# Fitting an antibody Fv to a staphylococcal recombinase family protein

A surface that mixes charged and hydrophobic side chains poses a double problem: a binder must cover the nonpolar patches while supplying partners for the polar groups it takes away from water. This largely helical site, on a recombinase family protein from Staphylococcus, was such a surface.

Target sequence: MKYGYIRPVTINDDLNEQKKKIETHTNEIVEEIHANNKKRNILDVLLNEKLVPGDMLYVTDLCILADSTKHLVDILDYLSQEDISCLL

Starting Fv: VH: EVQLVESGGGLVQPKGSLKLSCAASGFTFSEDVMNWVRQAPGKGLEWVARIYTKVFQYATYYADSVKDRFTISRDDSQSMLYLQMNNLKTEDTAMYYCVRDESDEDENPFRYALNYWGQGTLVTVSA VL: DIQMTQSTSSLSASLGDRVTISCRASQDVSNRLNWYQQKPDGTVKVLIYYASNLHSGVPSRFSGSGSGTDYSLTISNLEQEDIATYFCQQYKKLPWTFGGGTKLEIK

Modelled complex:
């Protein structure tokens, strides 16, 4: 299964552009509700329940997955351990 | 200050119906996945049902023991979770807990647990 | 469905003891396993998430270990407040399932 994950980084600019880029790969796009909220409930459901080995996760930039380098590395290590491809 | 308050339990006869409610406060209810978990007297915990948020189209899942008899639903505008229980059996006698999934306040996706539990409402199914 | 087995249903130990509670899954759960504590008053809280991580505010005398199908909760330096029933729970695959519980008593 191919999933897209989009998150507003600023109020106005990347969401439509993120969606357009990811729509070339999949229609299964989920959107995080809050740009500046540390709460990533939508990503959490995706990582813990929806993604299975062999699945693909599309983001337009790795910073969409996390605001800190530590958490980004933790997420990428998890995806690698679970045989899930993260693609740009 | 997360609060989950269950109500609607009571004594009911086999094949009867009952609707449980859970009033949520202290968090943004519409953003969180919700569950019912039950515990028969002197027994262990059994997950019963789960309802997702609007982003996941309010998808629902049930334990096999209650499938087609129980319906989980939510009203995000009133911050209410419901469990409609039909065709009740004596085996459904239990304390029923309203349970909220972990909220990731610090970008830790691996902290993924049934973390916030109400006090429960007792359902007794007896002839 | 994934069956979770806690082979010890009750356990009696002394204050200061170290105890280990086992949990076995019927198939690989890939560390998607939590440990819960239910106090005698019925309140439930998370002790361990993702097999081995200590949940916020949980004393460091609790630890989790294991992988694949075999998992353990260890409580070192047992205290009176540790009187409770302990449950493992998998979230690899719906339906979520709990072990049958291990009731810990202090003699």

Binder residues carry H: or L: for the heavy or light chain, and target residues have no prefix. Numbering runs sequentially along each chain and follows no antibody convention. Every structure and outcome came from a computer prediction, with nothing measured at the bench. Each step altered the best design so far, called the template.

## Step 1. H:tyrosine 112 to arginine, L:tyrosine 91 to serine

Upon changing H:tyrosine 112 to arginine and L:tyrosine 91 to serine, the complex was predicted to form far less readily. H:Tyr112 had lain against Asp44, Asn48 and Glu49, hydrogen bonding to the last, while L:Tyr91 touched Asn48. The variant could not be placed reliably, perhaps because both rings covering this helix were gone.

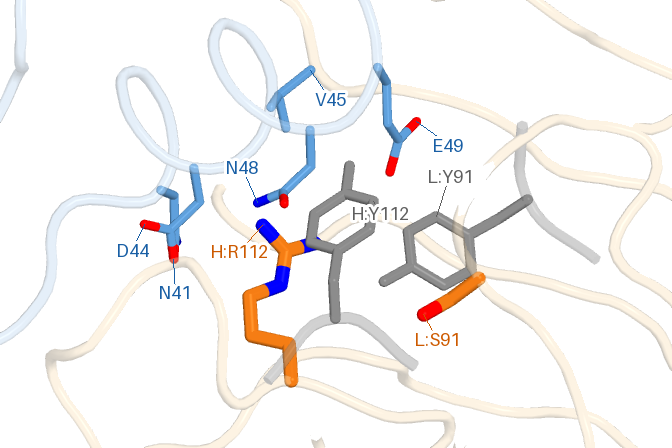
H:Arg112 and L:Ser91 near Asn41, Asp44, Val45, Asn48 and Glu49, with old side chains gray, new ones orange and target residues blue. Each close-up shows one of several predicted models, with close polar atoms joined by dashes; the discussion ignores those that don't recur across predictions.

## Step 2. H:glutamate 31 to lysine, H:tyrosine 112 to serine

By the model's reckoning, changing H:glutamate 31 to lysine and H:tyrosine 112 to serine made a far weaker binder than the template. H:Glu31 had formed a salt bridge with Lys39 and a hydrogen bond to His34. No dependable structure emerged, but repulsion between lysines and loss of the ring were both plausible causes.

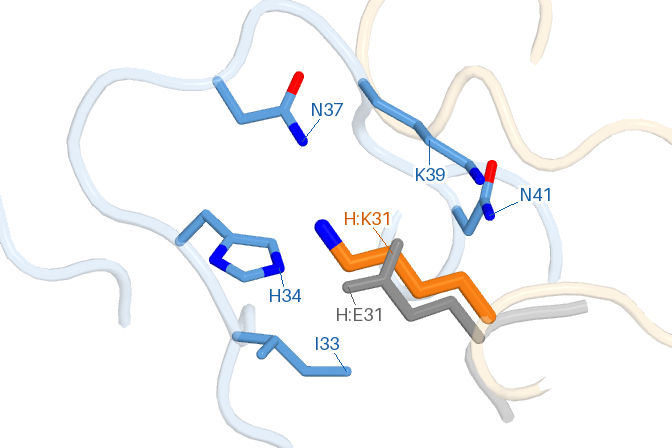
H:Lys31, laid onto the template's pose, near Ile33, His34, Asn37, Lys39 and Asn41.

## Step 3. H:glutamate 105 to aspartate, H:phenylalanine 110 to tyrosine

Predicted binding, given H:glutamate 105 to aspartate and H:phenylalanine 110 to tyrosine, dropped steeply. H:Glu105 had only grazed Lys38 and Lys39, and H:Phe110 had rested on Asp74 and Tyr78. With the variant's placement uncertain, the contacts did not explain why such conservative changes cost so much.

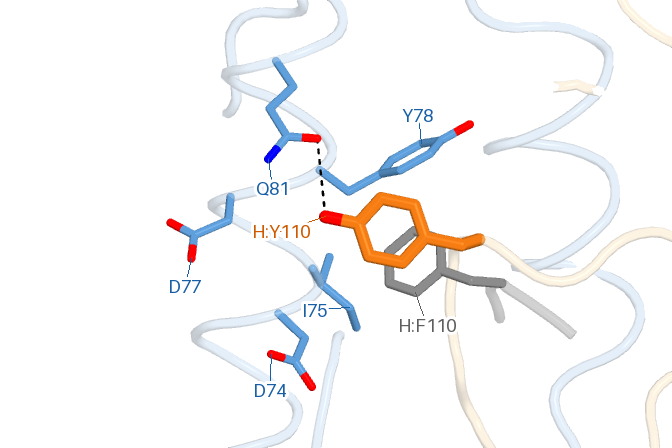
H:Tyr110 near Asp74, Ile75, Asp77, Tyr78 and Gln81.

## Step 4. H:aspartate 104 to histidine, L:arginine 32 to tyrosine

The modelled complex with H:aspartate 104 changed to histidine and L:arginine 32 to tyrosine held far less tightly than the template's. L:Arg32 had paired with Glu82 and hydrogen bonded to Tyr78. Losing it may have outweighed any relief of repulsion between H:Asp104 and Asp44, although no trustworthy pose was available.

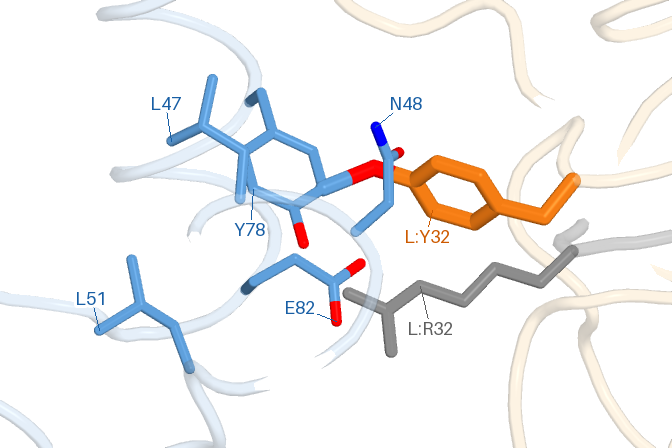
L:Tyr32 near Leu47, Asn48, Leu51, Tyr78 and Glu82.

## Step 5. H:proline 109 to isoleucine

Upon changing H:proline 109 to isoleucine, the complex was predicted to form more readily. Proline had touched Leu47 and Ile75; isoleucine kept both and reached Asp74 and Tyr78. The larger, branched side chain probably filled this partly hydrophobic patch better, offsetting a lost backbone hydrogen bond to Asn48. Nearby, H:Glu107 traded its bonds to Arg40 and His71 for one to Ser68. This variant became the template.

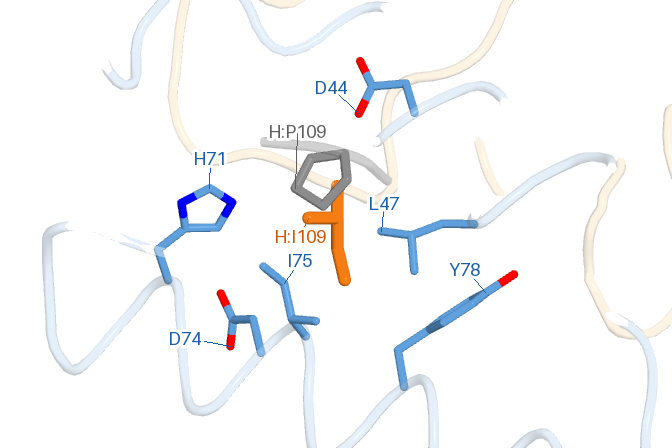
H:Ile109 near Asp44, Leu47, His71, Asp74, Ile75 and Tyr78.

## Step 6. H:glutamate 31 to aspartate, H:tyrosine 52 to leucine

By the model's reckoning, changing H:glutamate 31 to aspartate and H:tyrosine 52 to leucine gave a weaker binder than the template. The shorter acid still bonded to His34 but lost the Lys39 salt bridge, as did neighboring H:Asp32. Leucine gave up tyrosine's hydrogen bond to Glu49 and scarcely reached Val45. Either change could have been responsible.

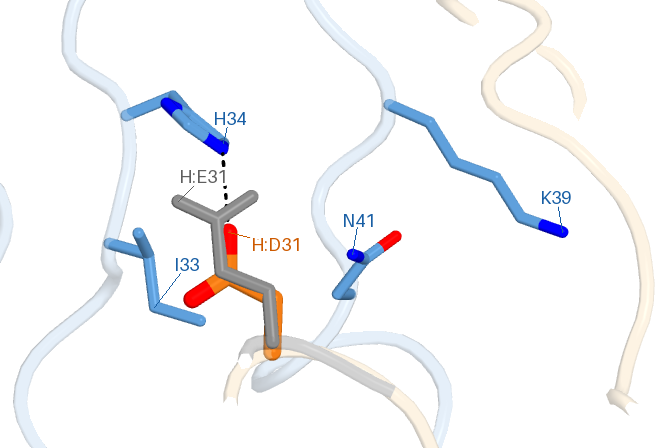
H:Asp31 near Ile33, His34, Lys39 and Asn41.

## Step 7. L:arginine 32 to leucine

Computed binding, given L:arginine 32 to leucine, fell sharply. Leucine could supply neither the salt bridge to Glu82 nor the hydrogen bond to Tyr78, and the Fv found no convincing position. This single change suggested that the position needed arginine's charge, reach or both.

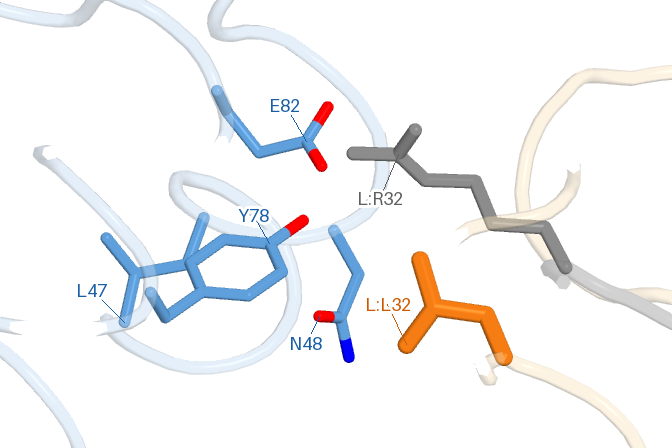
L:Leu32 near Leu47, Asn48, Tyr78 and Glu82.

## Step 8. H:glutamate 107 to tyrosine, H:phenylalanine 110 to tyrosine

The complex with H:glutamate 107 and H:phenylalanine 110 both changed to tyrosine was expected to hold less tightly than the template's. H:Glu107 had bonded to Ser68 and touched His71; its replacement leaned on Arg40 and Ile75 instead. H:Tyr110 met Tyr78 and hydrogen bonded to Gln81. The new contacts apparently did not repay those surrendered.

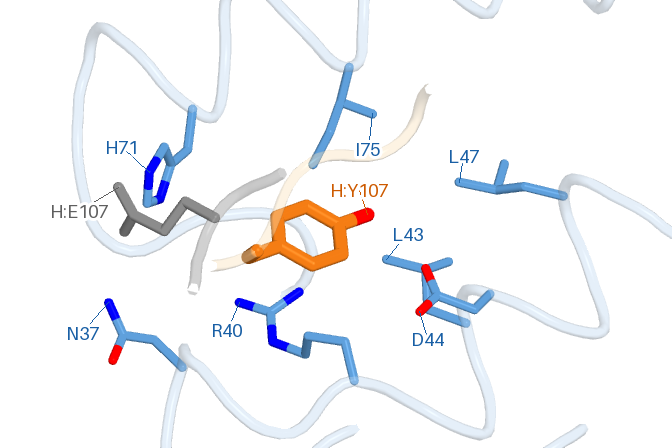
H:Tyr107 near Asn37, Arg40, Leu43, Asp44, Leu47, His71 and Ile75.

## Step 9. H:asparagine 108 to serine, H:phenylalanine 110 to tyrosine

Upon changing H:asparagine 108 to serine and H:phenylalanine 110 to tyrosine, the modelled complex formed far less readily. Neither H:Asn108 nor its replacement made steady contact with the target. H:Tyr110 settled against Tyr78, and H:Asp104 lost its packing against Asp44, shifts that seemed too small to explain the result.

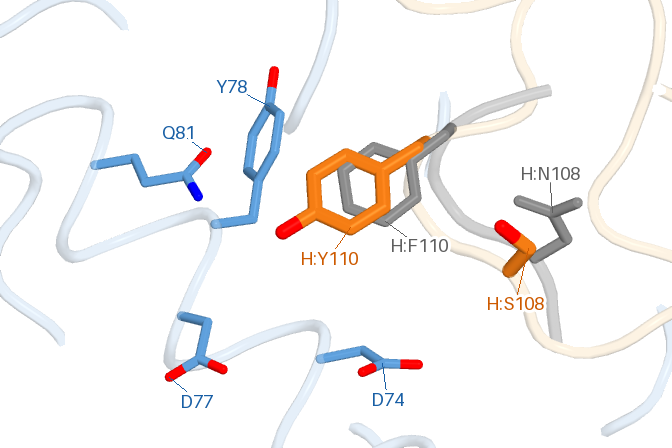
The changes to H:Ser108 and H:Tyr110, shown with Asp74, Asp77, Tyr78 and Gln81.

## Step 10. H:aspartate 104 to serine, H:tyrosine 112 to glutamine

By the model's reckoning, changing H:aspartate 104 to serine and H:tyrosine 112 to glutamine produced a much weaker binder than the template. H:Asp104 had contacted Arg40, Asn41 and Asp44. Glutamine could in principle hydrogen bond to Glu49 but lacked tyrosine's broad face. Lost packing was thus a possible cause, though the variant's pose remained unresolved.

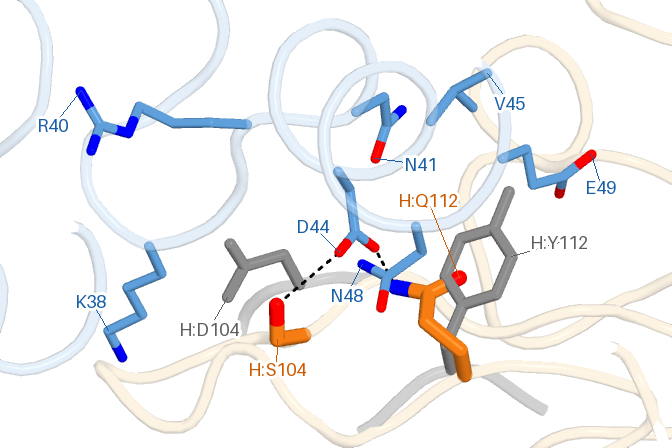
H:Ser104 and H:Gln112 near Lys38, Arg40, Asn41, Asp44, Val45, Asn48 and Glu49.

## Step 11. H:glutamate 107 to glycine

Predicted binding, given H:glutamate 107 to glycine, dropped greatly. The hydrogen bond to Ser68 vanished, contact with His71 became marginal, and H:Ile109 lost touch with Asp74. Besides removing a side chain, glycine may have loosened this loop, CDR-H3, making it costlier to order against the target.

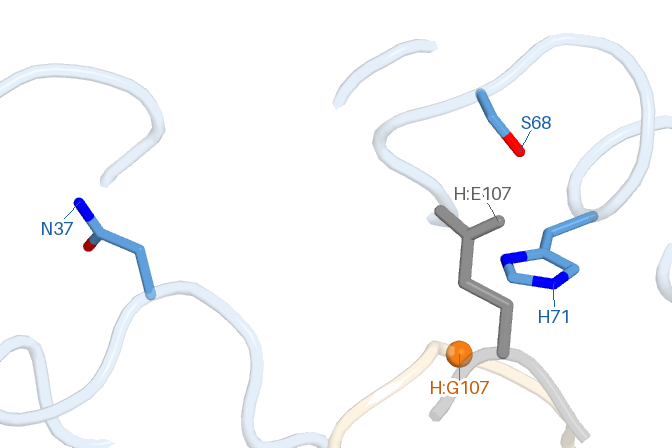
H:Gly107 near Asn37, Ser68 and His71.

## Step 12. H:asparagine 108 to serine

The computed complex with H:asparagine 108 changed to serine held far less tightly than the template's. Neither residue steadily touched the target, and the loss of H:Ile109's contact with Asp74 explained little. Asparagine may have supported the loop's shape. This change alone could have accounted for the decline in step 9.

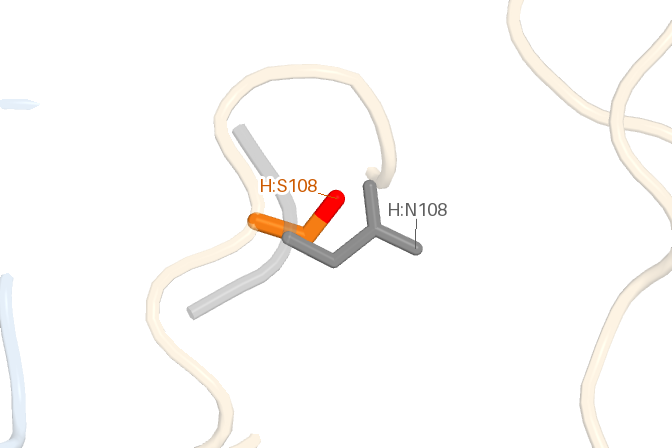
H:Ser108, with no target residue close enough to draw.

## Step 13. H:glutamate 107 to glycine, L:tryptophan 96 to tyrosine

Upon changing H:glutamate 107 to glycine and L:tryptophan 96 to tyrosine, the complex was predicted to form much less readily. L:Trp96 had lain against Glu49, but the variant gave no reliable geometry for comparison. Because the glycine was already very costly alone, the smaller ring's effect could not be judged.

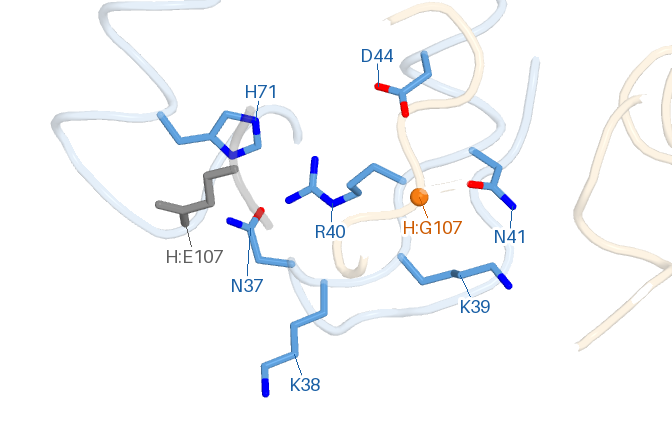
H:Gly107, laid onto the template's pose, near Asn37, Lys38, Lys39, Arg40, Asn41, Asp44 and His71.

## Step 14. H:tyrosine 52 to leucine, H:threonine 53 to methionine

By the model's reckoning, changing H:tyrosine 52 to leucine and H:threonine 53 to methionine yielded a stronger binder than the template. Threonine had only brushed Ile42, whereas methionine lay across Asn41, Ile42 and Val45. Leucine kept contact with Val45 but lost Glu49, against which H:Arg50 now packed. Arg40 gained a backbone hydrogen bond with H:Asp104 and a salt bridge with H:Glu107, which released Ser68.

Better coverage of the hydrophobic Ile42 and Val45 was a likely reason. Leucine had been part of an unfavorable pair in step 6, however, and neither change was tested alone. Both were carried into the new template.

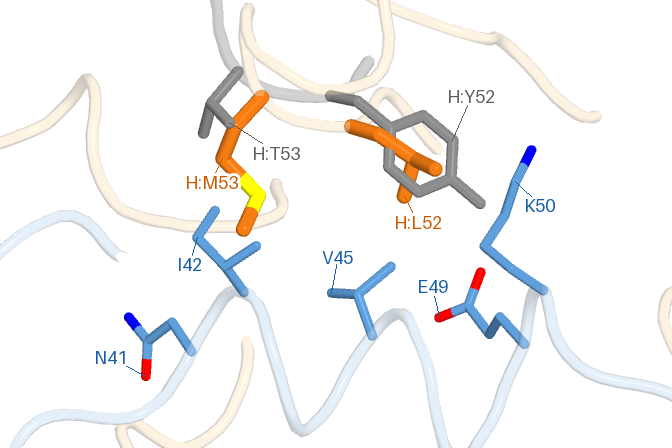
H:Leu52 and H:Met53 near Asn41, Ile42, Val45, Glu49 and Lys50.

## Step 15. H:glutamate 107 to asparagine, H:tyrosine 112 to serine

Modelled binding, given H:glutamate 107 to asparagine and H:tyrosine 112 to serine, fell far below the template's. Neutral asparagine lost the Arg40 salt bridge and the His71 hydrogen bond, while serine kept none of tyrosine's contacts with Asp44, Asn48 and Glu49. The loop appeared to have lost two anchors at once.

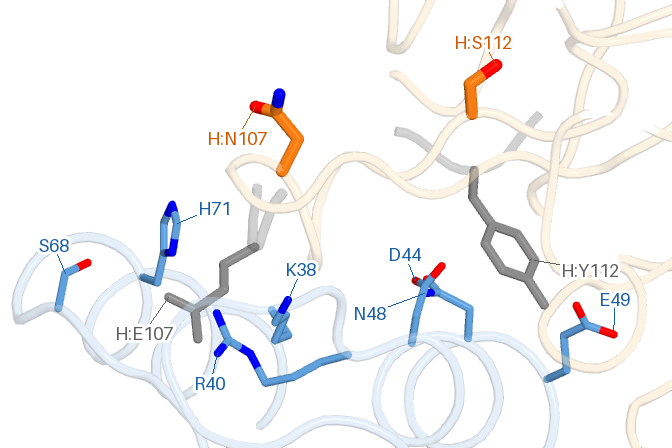
H:Asn107 and H:Ser112 near Lys38, Arg40, Asp44, Asn48, Glu49, Ser68 and His71.

## Step 16. H:leucine 52 to isoleucine, L:leucine 94 to asparagine

The complex with H:leucine 52 changed to isoleucine and L:leucine 94 to asparagine was predicted to hold less tightly than the template's. Isoleucine still met Val45, and asparagine lost only a glancing contact with Glu49. The cost may have been indirect, since H:Asp104 exchanged its backbone bonds to Arg40 and Asn41 for a salt bridge with Lys39.

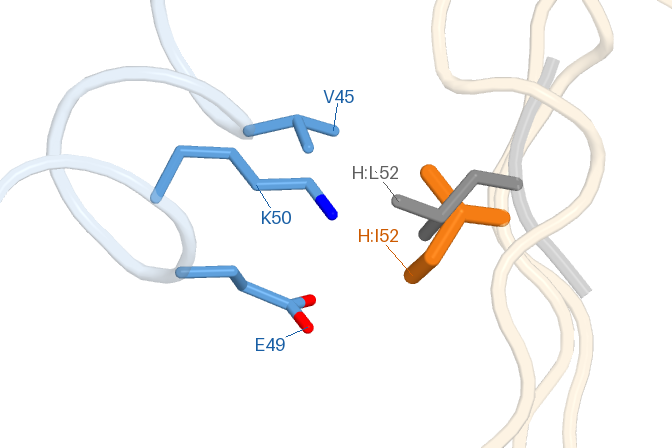
H:Ile52 near Val45, Glu49 and Lys50.

## Step 17. H:aspartate 104 to alanine, L:arginine 32 to tyrosine

Upon changing H:aspartate 104 to alanine and L:arginine 32 to tyrosine, the computed complex formed far less readily. H:Ala104 lost the backbone bonds to Arg40 and Asn41, while L:Tyr32 merely skimmed Asn48 and Tyr78 and offered Glu82 no countercharge. Step 7 made the missing arginine a likely contributor, leaving alanine's share unknown.

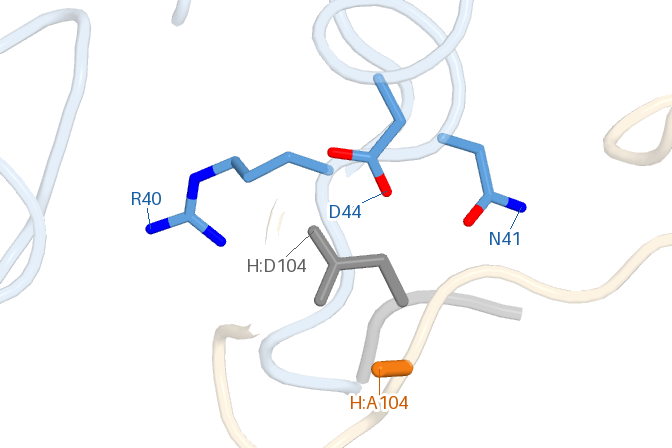
H:Ala104 near Arg40, Asn41 and Asp44.

## The resulting design and its site

The best design was the template from step 14, combining H:proline 109 to isoleucine, H:tyrosine 52 to leucine and H:threonine 53 to methionine. It was predicted to bind far better than the starting Fv, through a confidently modelled interface.

Final Fv: VH: EVQLVESGGGLVQPKGSLKLSCAASGFTFSEDVMNWVRQAPGKGLEWVARILMKVFQYATYYADSVKDRFTISRDDSQSMLYLQMNNLKTEDTAMYYCVRDESDEDENIFRYALNYWGQGTLVTVSA VL: DIQMTQSTSSLSASLGDRVTISCRASQDVSNRLNWYQQKPDGTVKVLIYYASNLHSGVPSRFSGSGSGTDYSLTISNLEQEDIATYFCQQYKKLPWTFGGGTKLEIK

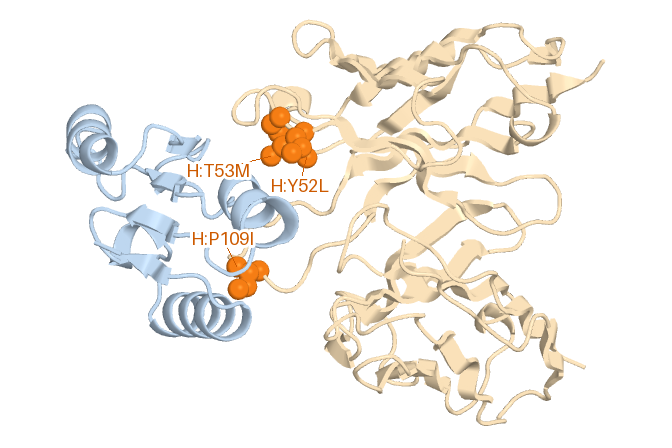
The final complex, with the target pale blue, the binder pale orange and the changed side chains as orange spheres.

The predictions favored sizeable nonpolar side chains on two patches: H:Ile109 against Leu47, Ile75 and Tyr78, and H:Leu52 with H:Met53 over Ile42 and Val45, beside H:Val55 and H:Phe56. Around these they favored long, complementary charged groups, with L:Arg32 facing Glu82, H:Glu107 facing Arg40 and H:Glu31 facing Lys39. They also favored a hydrogen-bonding aromatic, H:Tyr112, at Glu49, although it and H:Glu31 were only ever changed alongside other residues.

The predictions most clearly disfavored replacing L:Arg32 with a neutral residue, stripping away the side chain of H:Glu107, and shortening H:Asn108 to serine, even though that asparagine made no steady contact with the target.